# A nanobody against a TrkA family potassium uptake protein

## The target and its site

The target was a TrkA family potassium uptake protein from Haloplanus, possibly a single domain of it.

Target sequence: MKIRSLRRSTDETTDDGSGVDFCVLGGGPVAAAIARSLHADGHLVTAVDEGSDGAADHRVVRGDPTDLQQLAAADIGDGSTVIVATPRDERNLLLAQLVRTHFGVADVVVRVNDPDRHDVVAAAGHDPFCVSTALSTALVDELTRPVRENA

Starting nanobody (VHH): QVQLQESGGGLVQAGGSLRLSCAASGRNFIIIVMGWFRKAPGKEREFVAAINWDTGSTYYADSVKGRFAFSRDNAKNTVYLQMNSLKPEDTAVYYCVAFAIILRGGGSPEGDFYWGQGTQVTVSS

Predicted structure:
Amino acid sequence: MKIRSLRRSTDETTDDGSGVDFCVLGGGPVAAAIARSLHADGHLVTAVDEGSDGAADHRVVRGDPTDLQQLAAADIGDGSTVIVATPRDERNLLLAQLVRTHFGVADVVVRVNDPDRHDVVAAAGHDPFCVSTALSTALVDELTRPVRENA
Amino acid sequence: QVQLQESGGGLVQAGGSLRLSCAASGRNFIIIVMGWFRKAPGKEREFVAAINWDTGSTYYADSVKGRFAFSRDNAKNTVYLQMNSLKPEDTAVYYCVAFAIILRGGGSPEGDFYWGQGTQVTVSS
């Protein structure tokens, strides 16, 4: 388990452990897939999503994530990782700044769509995740992976 | 709206120095990051250097570390890039970039990336 083993012996009175493990900001298929996958792996997840009323097994706060009332409803704690995953880089960096400023979260992962913005996001103090770089790396790694032994 | 104006480019011999400047102007904004990118003919635009406006932390591309030095004047919303020990491969158009948040009073905050028009740096051998 690469992510910390959370909630093992926790009780409801632990304030340091309060809040979700992950909060995913933004709507759309990428954000939804991230939230669903983290939830399926056993983490406490809240998504903040303006859009779909689609069924989800994790908690969804419906609203604009730039609205601080919506962010306050997302149960973000000091130990939370916030993932900002909208399709728009300028919106994502704005959201990262808001979350870090108002909730003191140390771990903010920011989806970057334009590679030219990666180092600007890093300089702002966040952890950039460039979708085009990640996709090309994963695809090339898969295509050039040594052939597995079936026998 | 934020506008970025670069200056200080020019022609210099290899081993020489130049100082670029970039001034941010506009109404009711807060700078989060300012920095520099460069674009050489036939190459993709690449990161050069940036400064976190709040912490003052500076970041440099490996190709310029130790040769370029970033500084700023907070009162003027201006950054400077001192470029020393220049090489022909430093020849490029240098673009200032900023991410800034626009203060609107009431309503949701807005942020965006802003780019200057670029300044040519040419290093002759």
């Amino acid at each position: 388990m690469k992510i910390r083993s959370l909630r093992r012996s926790t009780d409801e009175t632990t304030d340091d452990g309060s809040g979700v493990d992950f909060c995913v900001l933004g709507g759309g298929p990428v954000a939804a897939a991230i939230a669903r996958s983290l939830h399926a792996d056993g983490h406490l997840v809240t998504a903040v999503d303006e859009g779909s009323d689609g069924a989800a097994d994790h908690r969804v706060v419906r609203g604009d994530p730039t609205d601080l009332q919506q962010l306050a409803a997302a149960d973000i704690g000091d130990g939370s990782t916030v993932i900002v995953a909208t399709p728009r880089d300028e919106r994502n960096l704005l959201l990262a700044q808001l979350v870090r400023t108002h909730f003191g979260v140390a771990d903010v992962v920011v989806r970057v769509n334009d590679p030219d913005r990666h180092d600007v996001v890093a300089a702002a103090g966040h952890d950039p995740f460039c979708v085009s770089t990640a996709l090309s790396t994963a695809l090339v790694d898969e295509l050039t992976r040594p052939v597995r032994e079936n026998a | 709206q934020v506008q970025l104006q670069e200056s200080g480019g020019g022609l210099v011999q290899a081993g020489g120095s130049l100082r670029l400047s970039c001034a941010a102007s506009g109404r009711n904004f807060i700078i989060i990051v300012m920095g520099w990118f460069r674009k050489a003919p036939g190459k993709e635009r690449e990161f050069v250097a940036a400064i976190n406006w709040d912490t003052g932390s500076t970041y440099y591309a490996d190709s310029v570390k130790g040769r370029f030095a970033f500084s700023r004047d907070n009162a003027k919303n201006t950054v400077y890039l001192q470029m020393n020990s220049l090489k022909p491969e430093d020849t490029a158009v240098y673009y200032c970039v900023a991410f800034a948040i626009i203060l609107r009073g009431g309503g949701s905050p807005e942020g965006d990336f802003y780019w200057g028009q670029g300044t040519q740096v040419t290093v002759s051998s």

The site was mostly helical and comprised two stretches of the target. One contributed D89, E90, L93, L94, Q97 and L98; the other contributed D116, R117, D119, V120, A122, A123, A124 and the loop residue G125.

All structures and effects on binding described here were computed, not measured. Each variant was made from the working design, the best so far, and compared with it. Changes always refer to the nanobody, which is numbered sequentially rather than by an antibody scheme.

## The binding loops over the helices

V33F/F99V was predicted to destabilize the complex greatly. V33, in CDR1, had rested against target V120, A123 and A124, while F99, in CDR3, had covered target E90, L93 and L94. The variant could not be placed reliably on the target. Crowding at position 33 and an unfilled space at 99 were both plausible causes.

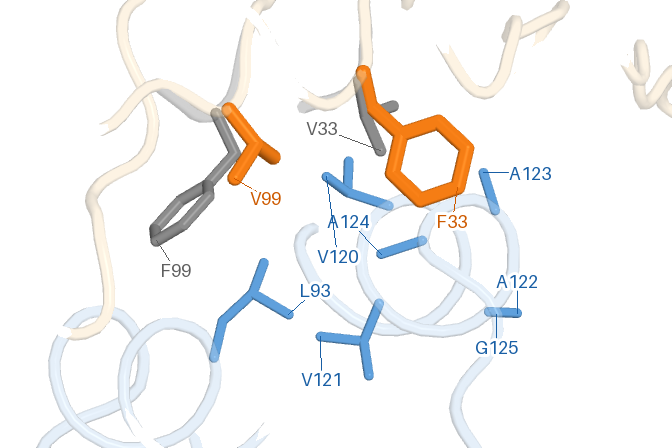
V33F/F99V laid onto the earlier design's pose near target L93, V120, A123 and A124, with old side chains gray, new ones orange and target residues blue. Throughout, dashed lines are the polar contacts of just the one model drawn; only those that persist from model to model count as bonds in the text.

F99L/S108P, both in CDR3, was computed to be strongly unfavorable and left the binding mode uncertain. Leucine kept position 99 hydrophobic but lacked the broad ring that had lain against the target's leucines. S108 had only grazed target D64 and T66, though a proline there could have bent the loop.

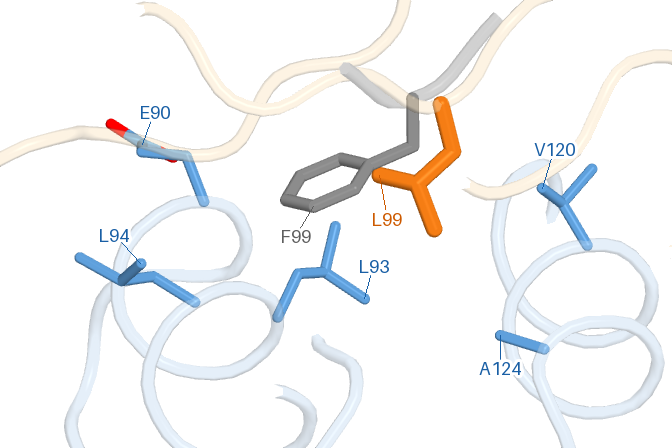
F99L with target E90, L93, L94, V120 and A124.

N52G/P109L was predicted to stabilize the complex and became the working design. In CDR2, glycine gave up the hydrogen bonding of N52 to the backbone of target A123 and A124, keeping only a faint contact with A123. In CDR3, L109 met target L94 and L98 more lightly than proline had. These diminished contacts did not explain the gain.

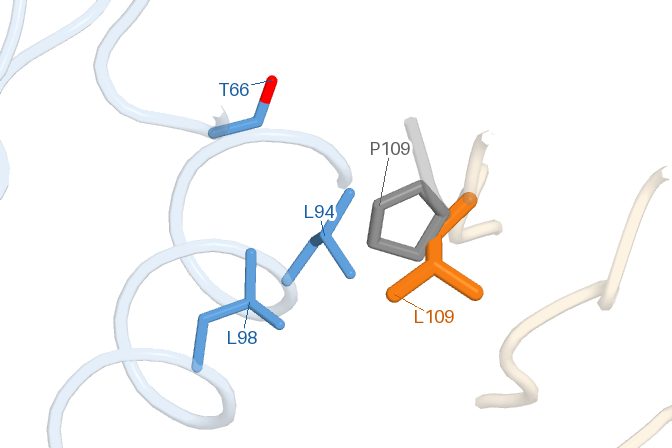
P109L with target T66, L94 and L98.

For F99H/F113E, the computed effect was highly unfavorable, and no dependable pose emerged. F113, in CDR3, had spanned both stretches of the site, contacting target D89, E90, L93, R117 and V120. Glutamate would have brought negative charge toward the two acids, while histidine made position 99 more polar beside target L93.

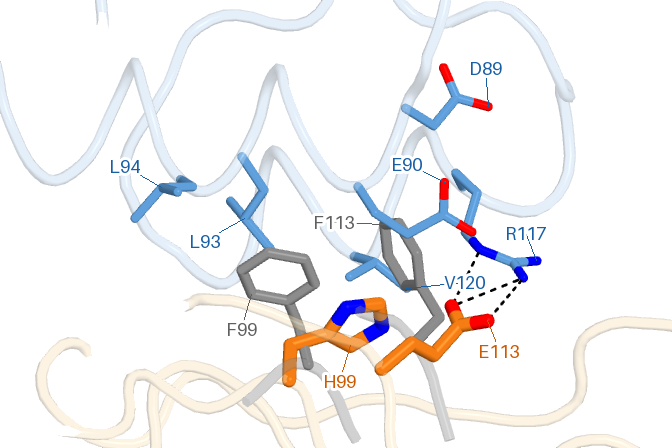
F99H/F113E with target D89, E90, L93, L94, R117 and V120.

A large destabilization was predicted for G111K/F113V, whose placement was also unresolved. G111, in CDR3, had lain lightly against target E90 and L94. Lysine might have paired with E90, but it needed room that glycine did not, and valine was probably too short to cover the surface under F113.

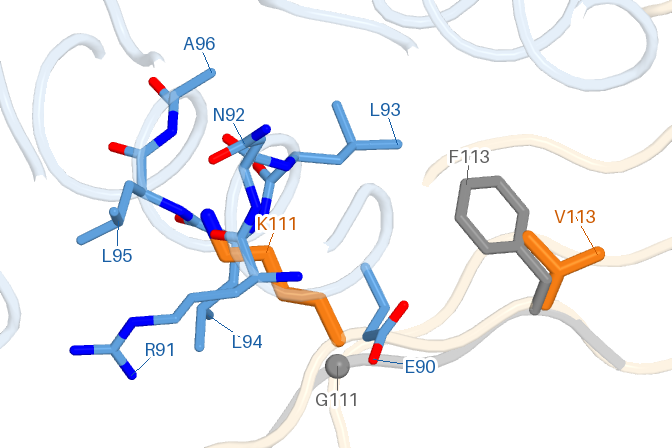
G111K/F113V laid onto the earlier design's pose near target E90, L93 and L94.

## Along CDR3

R104L/G105P was computed to be favorable and was carried forward. Neither position made steady contact with the target before or after, so contacts offered no explanation. Proline restricts a backbone that glycine leaves flexible, and an effect on loop shape was one possibility.

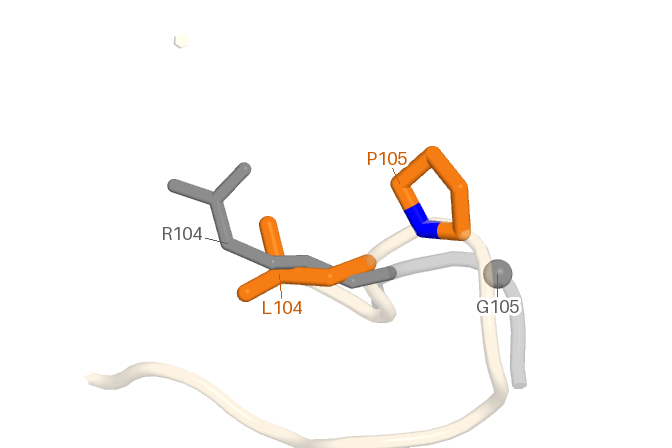
R104L/G105P, with no target residue close enough to be drawn.

I101T/D112Y left predicted stability about the same and was not kept. Tyrosine replaced the like-charge encounter between D112 and target E90 with a packing contact. The backbone of nanobody F113 also gained a hydrogen bond to E90, and L109 settled against target L94. Threonine, however, largely lost the contacts of I101 with target L94 and Q97, so gains and losses may have canceled.

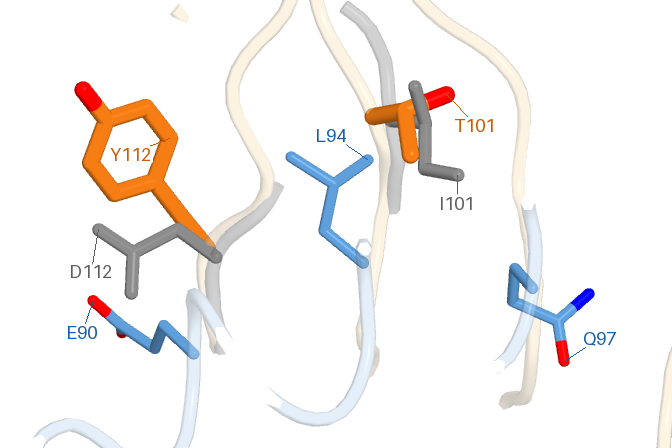
I101T/D112Y with target E90, L94 and Q97.

V97L/D112P was predicted to destabilize the complex severely, with no trustworthy pose. Nanobody V97 had just reached target V120, and leucine may have been too large for that space. Proline removed the charge near target E90, as tyrosine had, but also constrained the backbone immediately before F113.

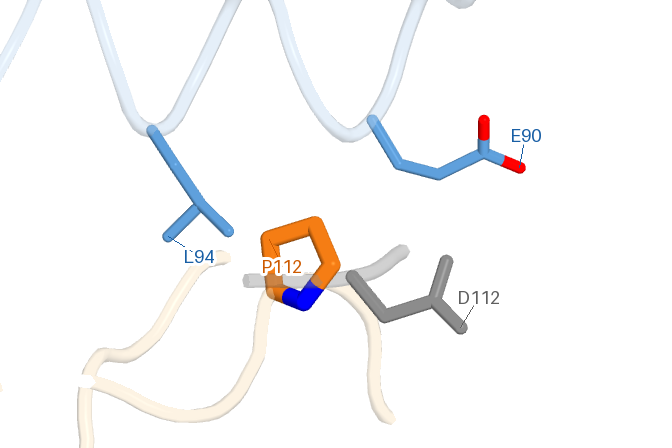
D112P with target E90 and L94.

## CDR2 and the surface from target D119 to G125

Y59K/L109I was computed to be roughly neutral, and the working design stood. Y59, in CDR2, had no steady contact at this stage, whereas lysine formed a salt bridge with target D119 and lay against D119 and A122. I109 sat more firmly on target L94 and L98 than leucine had. Meanwhile nanobody F113 lost its contact with target V120, which may have offset these additions.

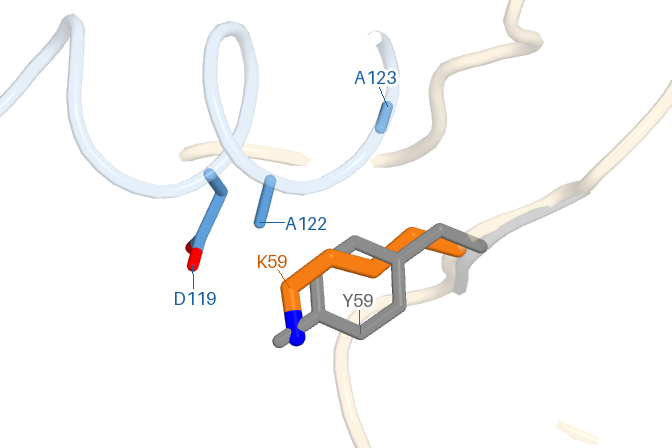
Y59K with target D119, A122 and A123.

Predicted stability was also essentially unchanged by I51V/T55I, which was set aside. Neither CDR2 position had been in steady contact. V51 now brushed target A123, and I55 rested on target A124 and G125, but this added nonpolar contact at the rim brought no evident benefit.

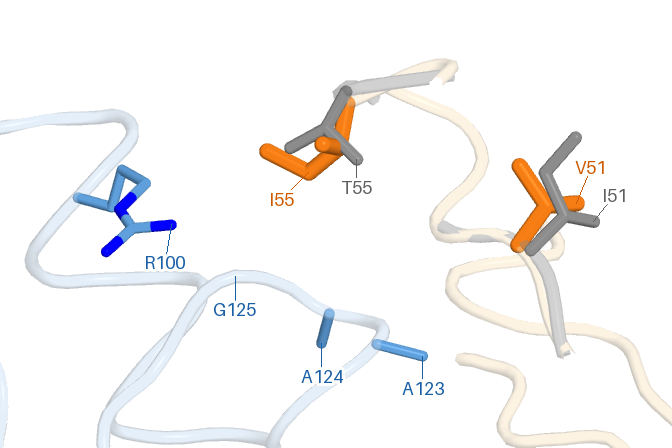
I51V/T55I with target A123, A124 and G125.

V33A/I101V was computed to be very unfavorable, and the nanobody no longer had a well-defined position. Both changes trimmed hydrophobic side chains, one facing target V120, A123 and A124, the other target L94 and Q97. Since threonine at 101 had been tolerated alongside D112Y, suspicion fell more on V33A, although neither change was tested alone.

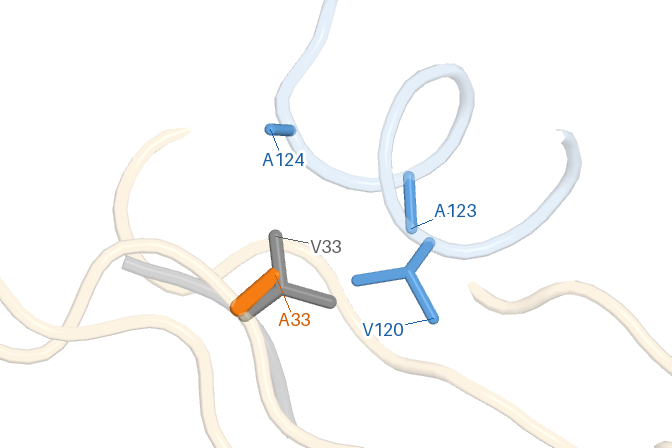
V33A with target V120, A123 and A124.

G52N/Y59R was predicted to stabilize the complex, and it replaced the working design. The restored N52 again hydrogen-bonded to the backbone of target A123 and A124. R59, where tyrosine had made no steady contact, formed a salt bridge with target D119 and lay along A122 and A123. Arginine plausibly suited this acid beside small nonpolar residues, but lysine had made the same bridge without a net gain, so the charge pair alone could not be credited.

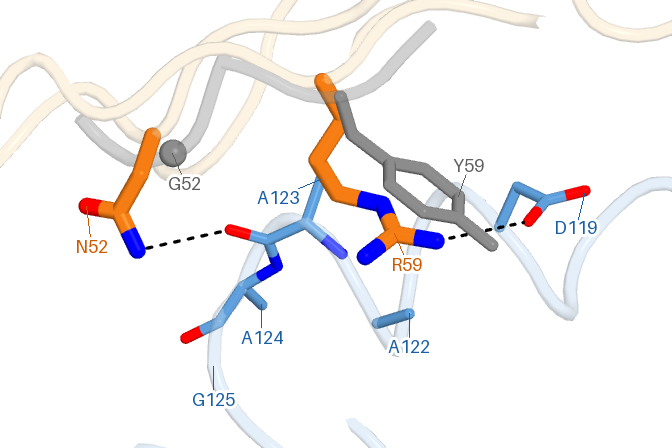
G52N/Y59R with target D119, A122, A123 and A124.

## The end of CDR3

L109H/F113L was computed to be unfavorable. H109 contacted target L94, and L113 kept target L93, R117 and V120 but no longer reached D89 or E90. Neighboring nanobody residues adjusted: D112 packed against target E90 without the like-charge encounter and formed a salt bridge with R117, F99 traded target E90 for A124, and V97 lost target V120. The new bridge apparently did not make up for the losses.

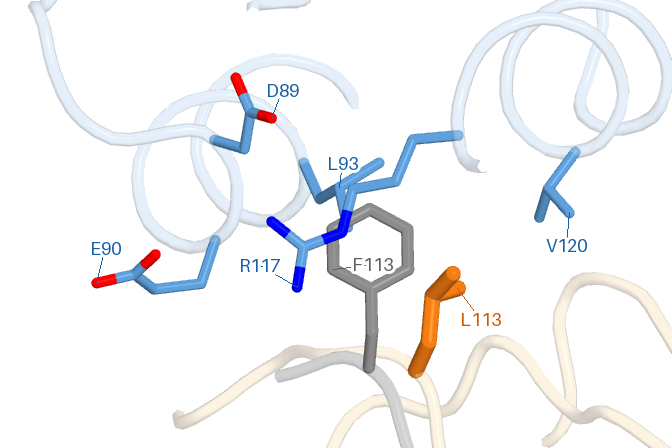
F113L with target D89, E90, L93, R117 and V120.

With D112E/F113H, the predicted destabilization was large and the pose unreliable. Glutamate retained the negative charge near target E90 on a longer side chain. Histidine retained a ring at 113, but a smaller, more polar one, probably a poorer partner for target L93 and V120.

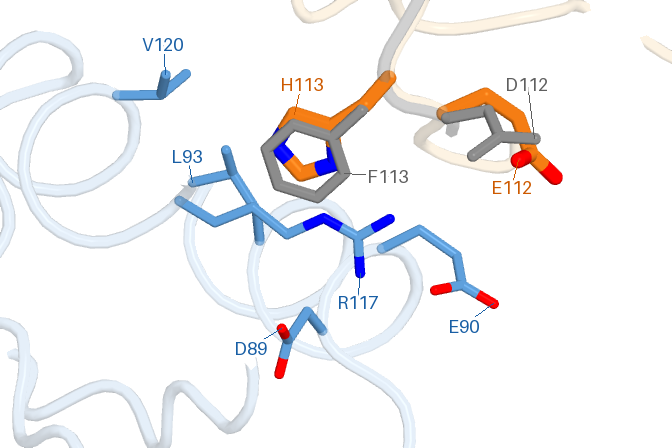
D112E/F113H laid onto the earlier design's pose near target D89, E90, L93, R117 and V120.

## CDR1 and positions across the interface

V33I/G111L was computed to be strongly unfavorable, yielding no credible placement. Isoleucine added only one carbon against target V120, A123 and A124, while leucine put a full side chain where glycine had skimmed target E90 and L94. Either could have crowded a close fit.

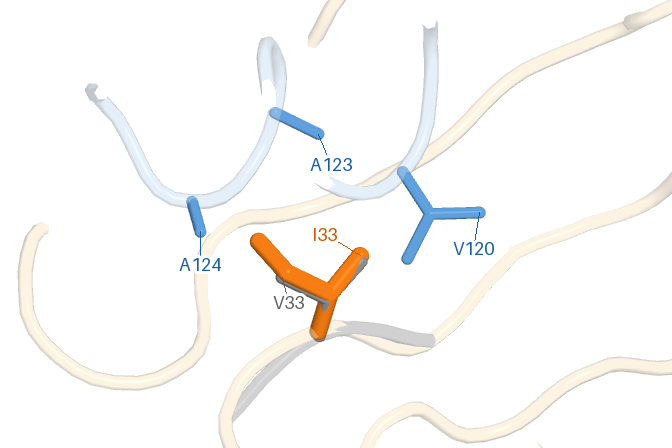
V33I laid onto the earlier design's pose near target V120, A123 and A124.

I32Y/G111A was predicted to destabilize the complex sharply, again leaving the pose in doubt. I32, in CDR1, had leaned on target Q97, where tyrosine would have been bulkier. Every variant that replaced G111 fared badly, suggesting a need for glycine's small size or backbone freedom, though each carried a second change.

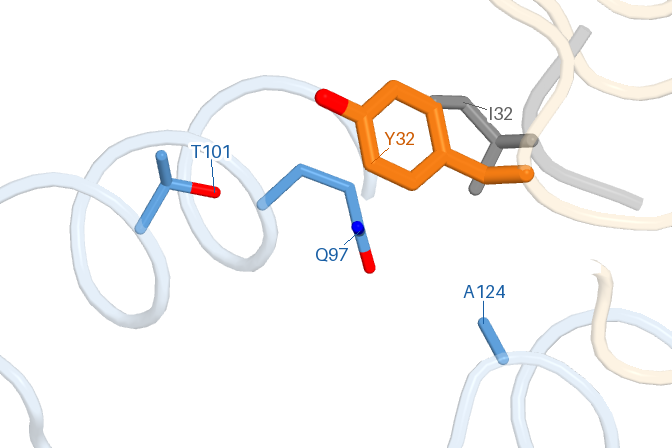
I32Y with target Q97, T101 and A124.

The computed effect of R59I/F113I was very unfavorable. I59 kept target A123 but lost A122 and the salt bridge with D119. I113, like leucine before it, held target L93, R117 and V120 while losing D89 and E90. Nanobody F99 shifted from target E90 toward Q97, V120 and A124, and framework F37 lost target D116. Hydrophobicity alone seemed insufficient to replace the original side chains.

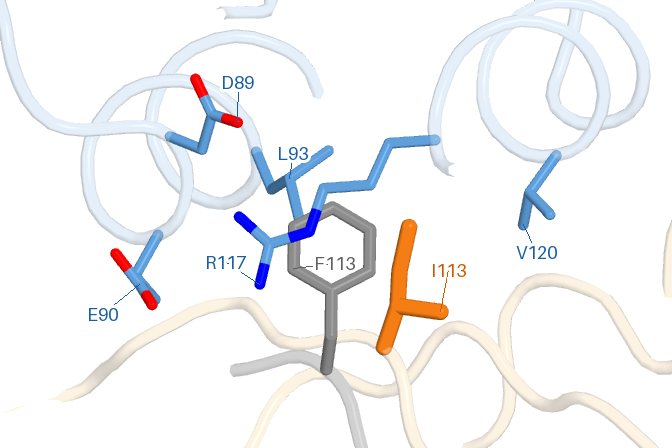
F113I with target D89, E90, L93, R117 and V120.

I32F/R59Y was predicted to destabilize the complex substantially. F32 still contacted target Q97, but Y59 retained only target A123, and nanobody V97 lost target V120. Losing the bridge to target D119 was a likely contributor, though earlier working designs had managed with Y59, so the ring at 32 may also have carried a cost.

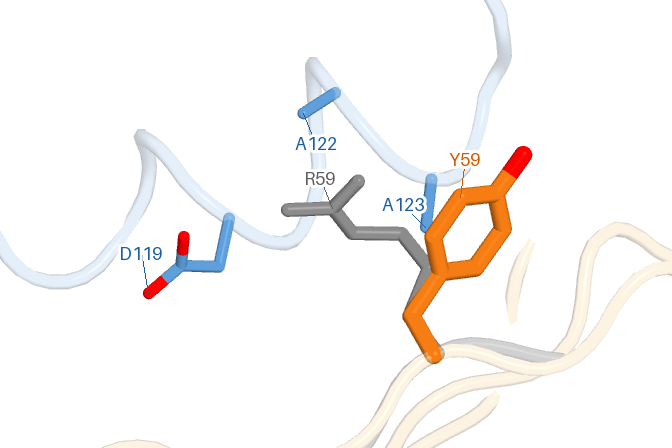
R59Y with target D119, A122 and A123.

## The complex as a whole

The best design was the one produced by G52N/Y59R. It differed from the start by Y59R/R104L/G105P/P109L, had a confidently modelled interface, and was predicted to form a far more stable complex.

Final nanobody: QVQLQESGGGLVQAGGSLRLSCAASGRNFIIIVMGWFRKAPGKEREFVAAINWDTGSTRYADSVKGRFAFSRDNAKNTVYLQMNSLKPEDTAVYYCVAFAIILLPGGSLEGDFYWGQGTQVTVSS

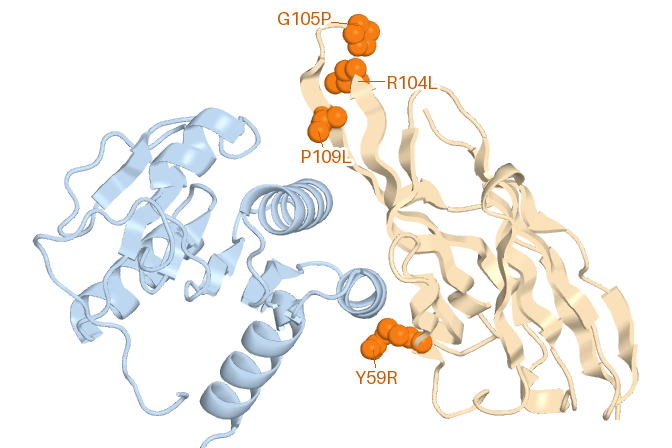
The final complex, with the target pale blue, the nanobody pale orange and side chains that differ from the start as orange spheres.

## What the target wants from a binder

The predictions favored a close-fitting hydrophobic center. On the nanobody, this meant phenylalanine at 99 over target E90, L93 and L94, and phenylalanine at 113 reaching from target D89 and E90 to L93, R117 and V120. Around these rings sat branched aliphatic residues: V33 against target V120, A123 and A124, V97 against V120, I32 against Q97, and I101 against L94 and Q97.

At the edge, the favored design paired nanobody R59 with target D119 and offered N52 to the backbone of target A123 and A124. Framework R45 bridged to target D116, while framework F37 and F47 covered target D116, V120 and D119; these three were never varied. L104, P105 and L109 came with predicted gains that contacts did not explain, and D112 remained despite its like charge near target E90.

The predictions argued against smaller or more polar side chains at nanobody 99 and 113, resizing V33, aromatic rings at 32, any side chain at 111, and uncharged replacements for R59. Because changes always came in pairs, these preferences rest on patterns across variants rather than on isolated effects.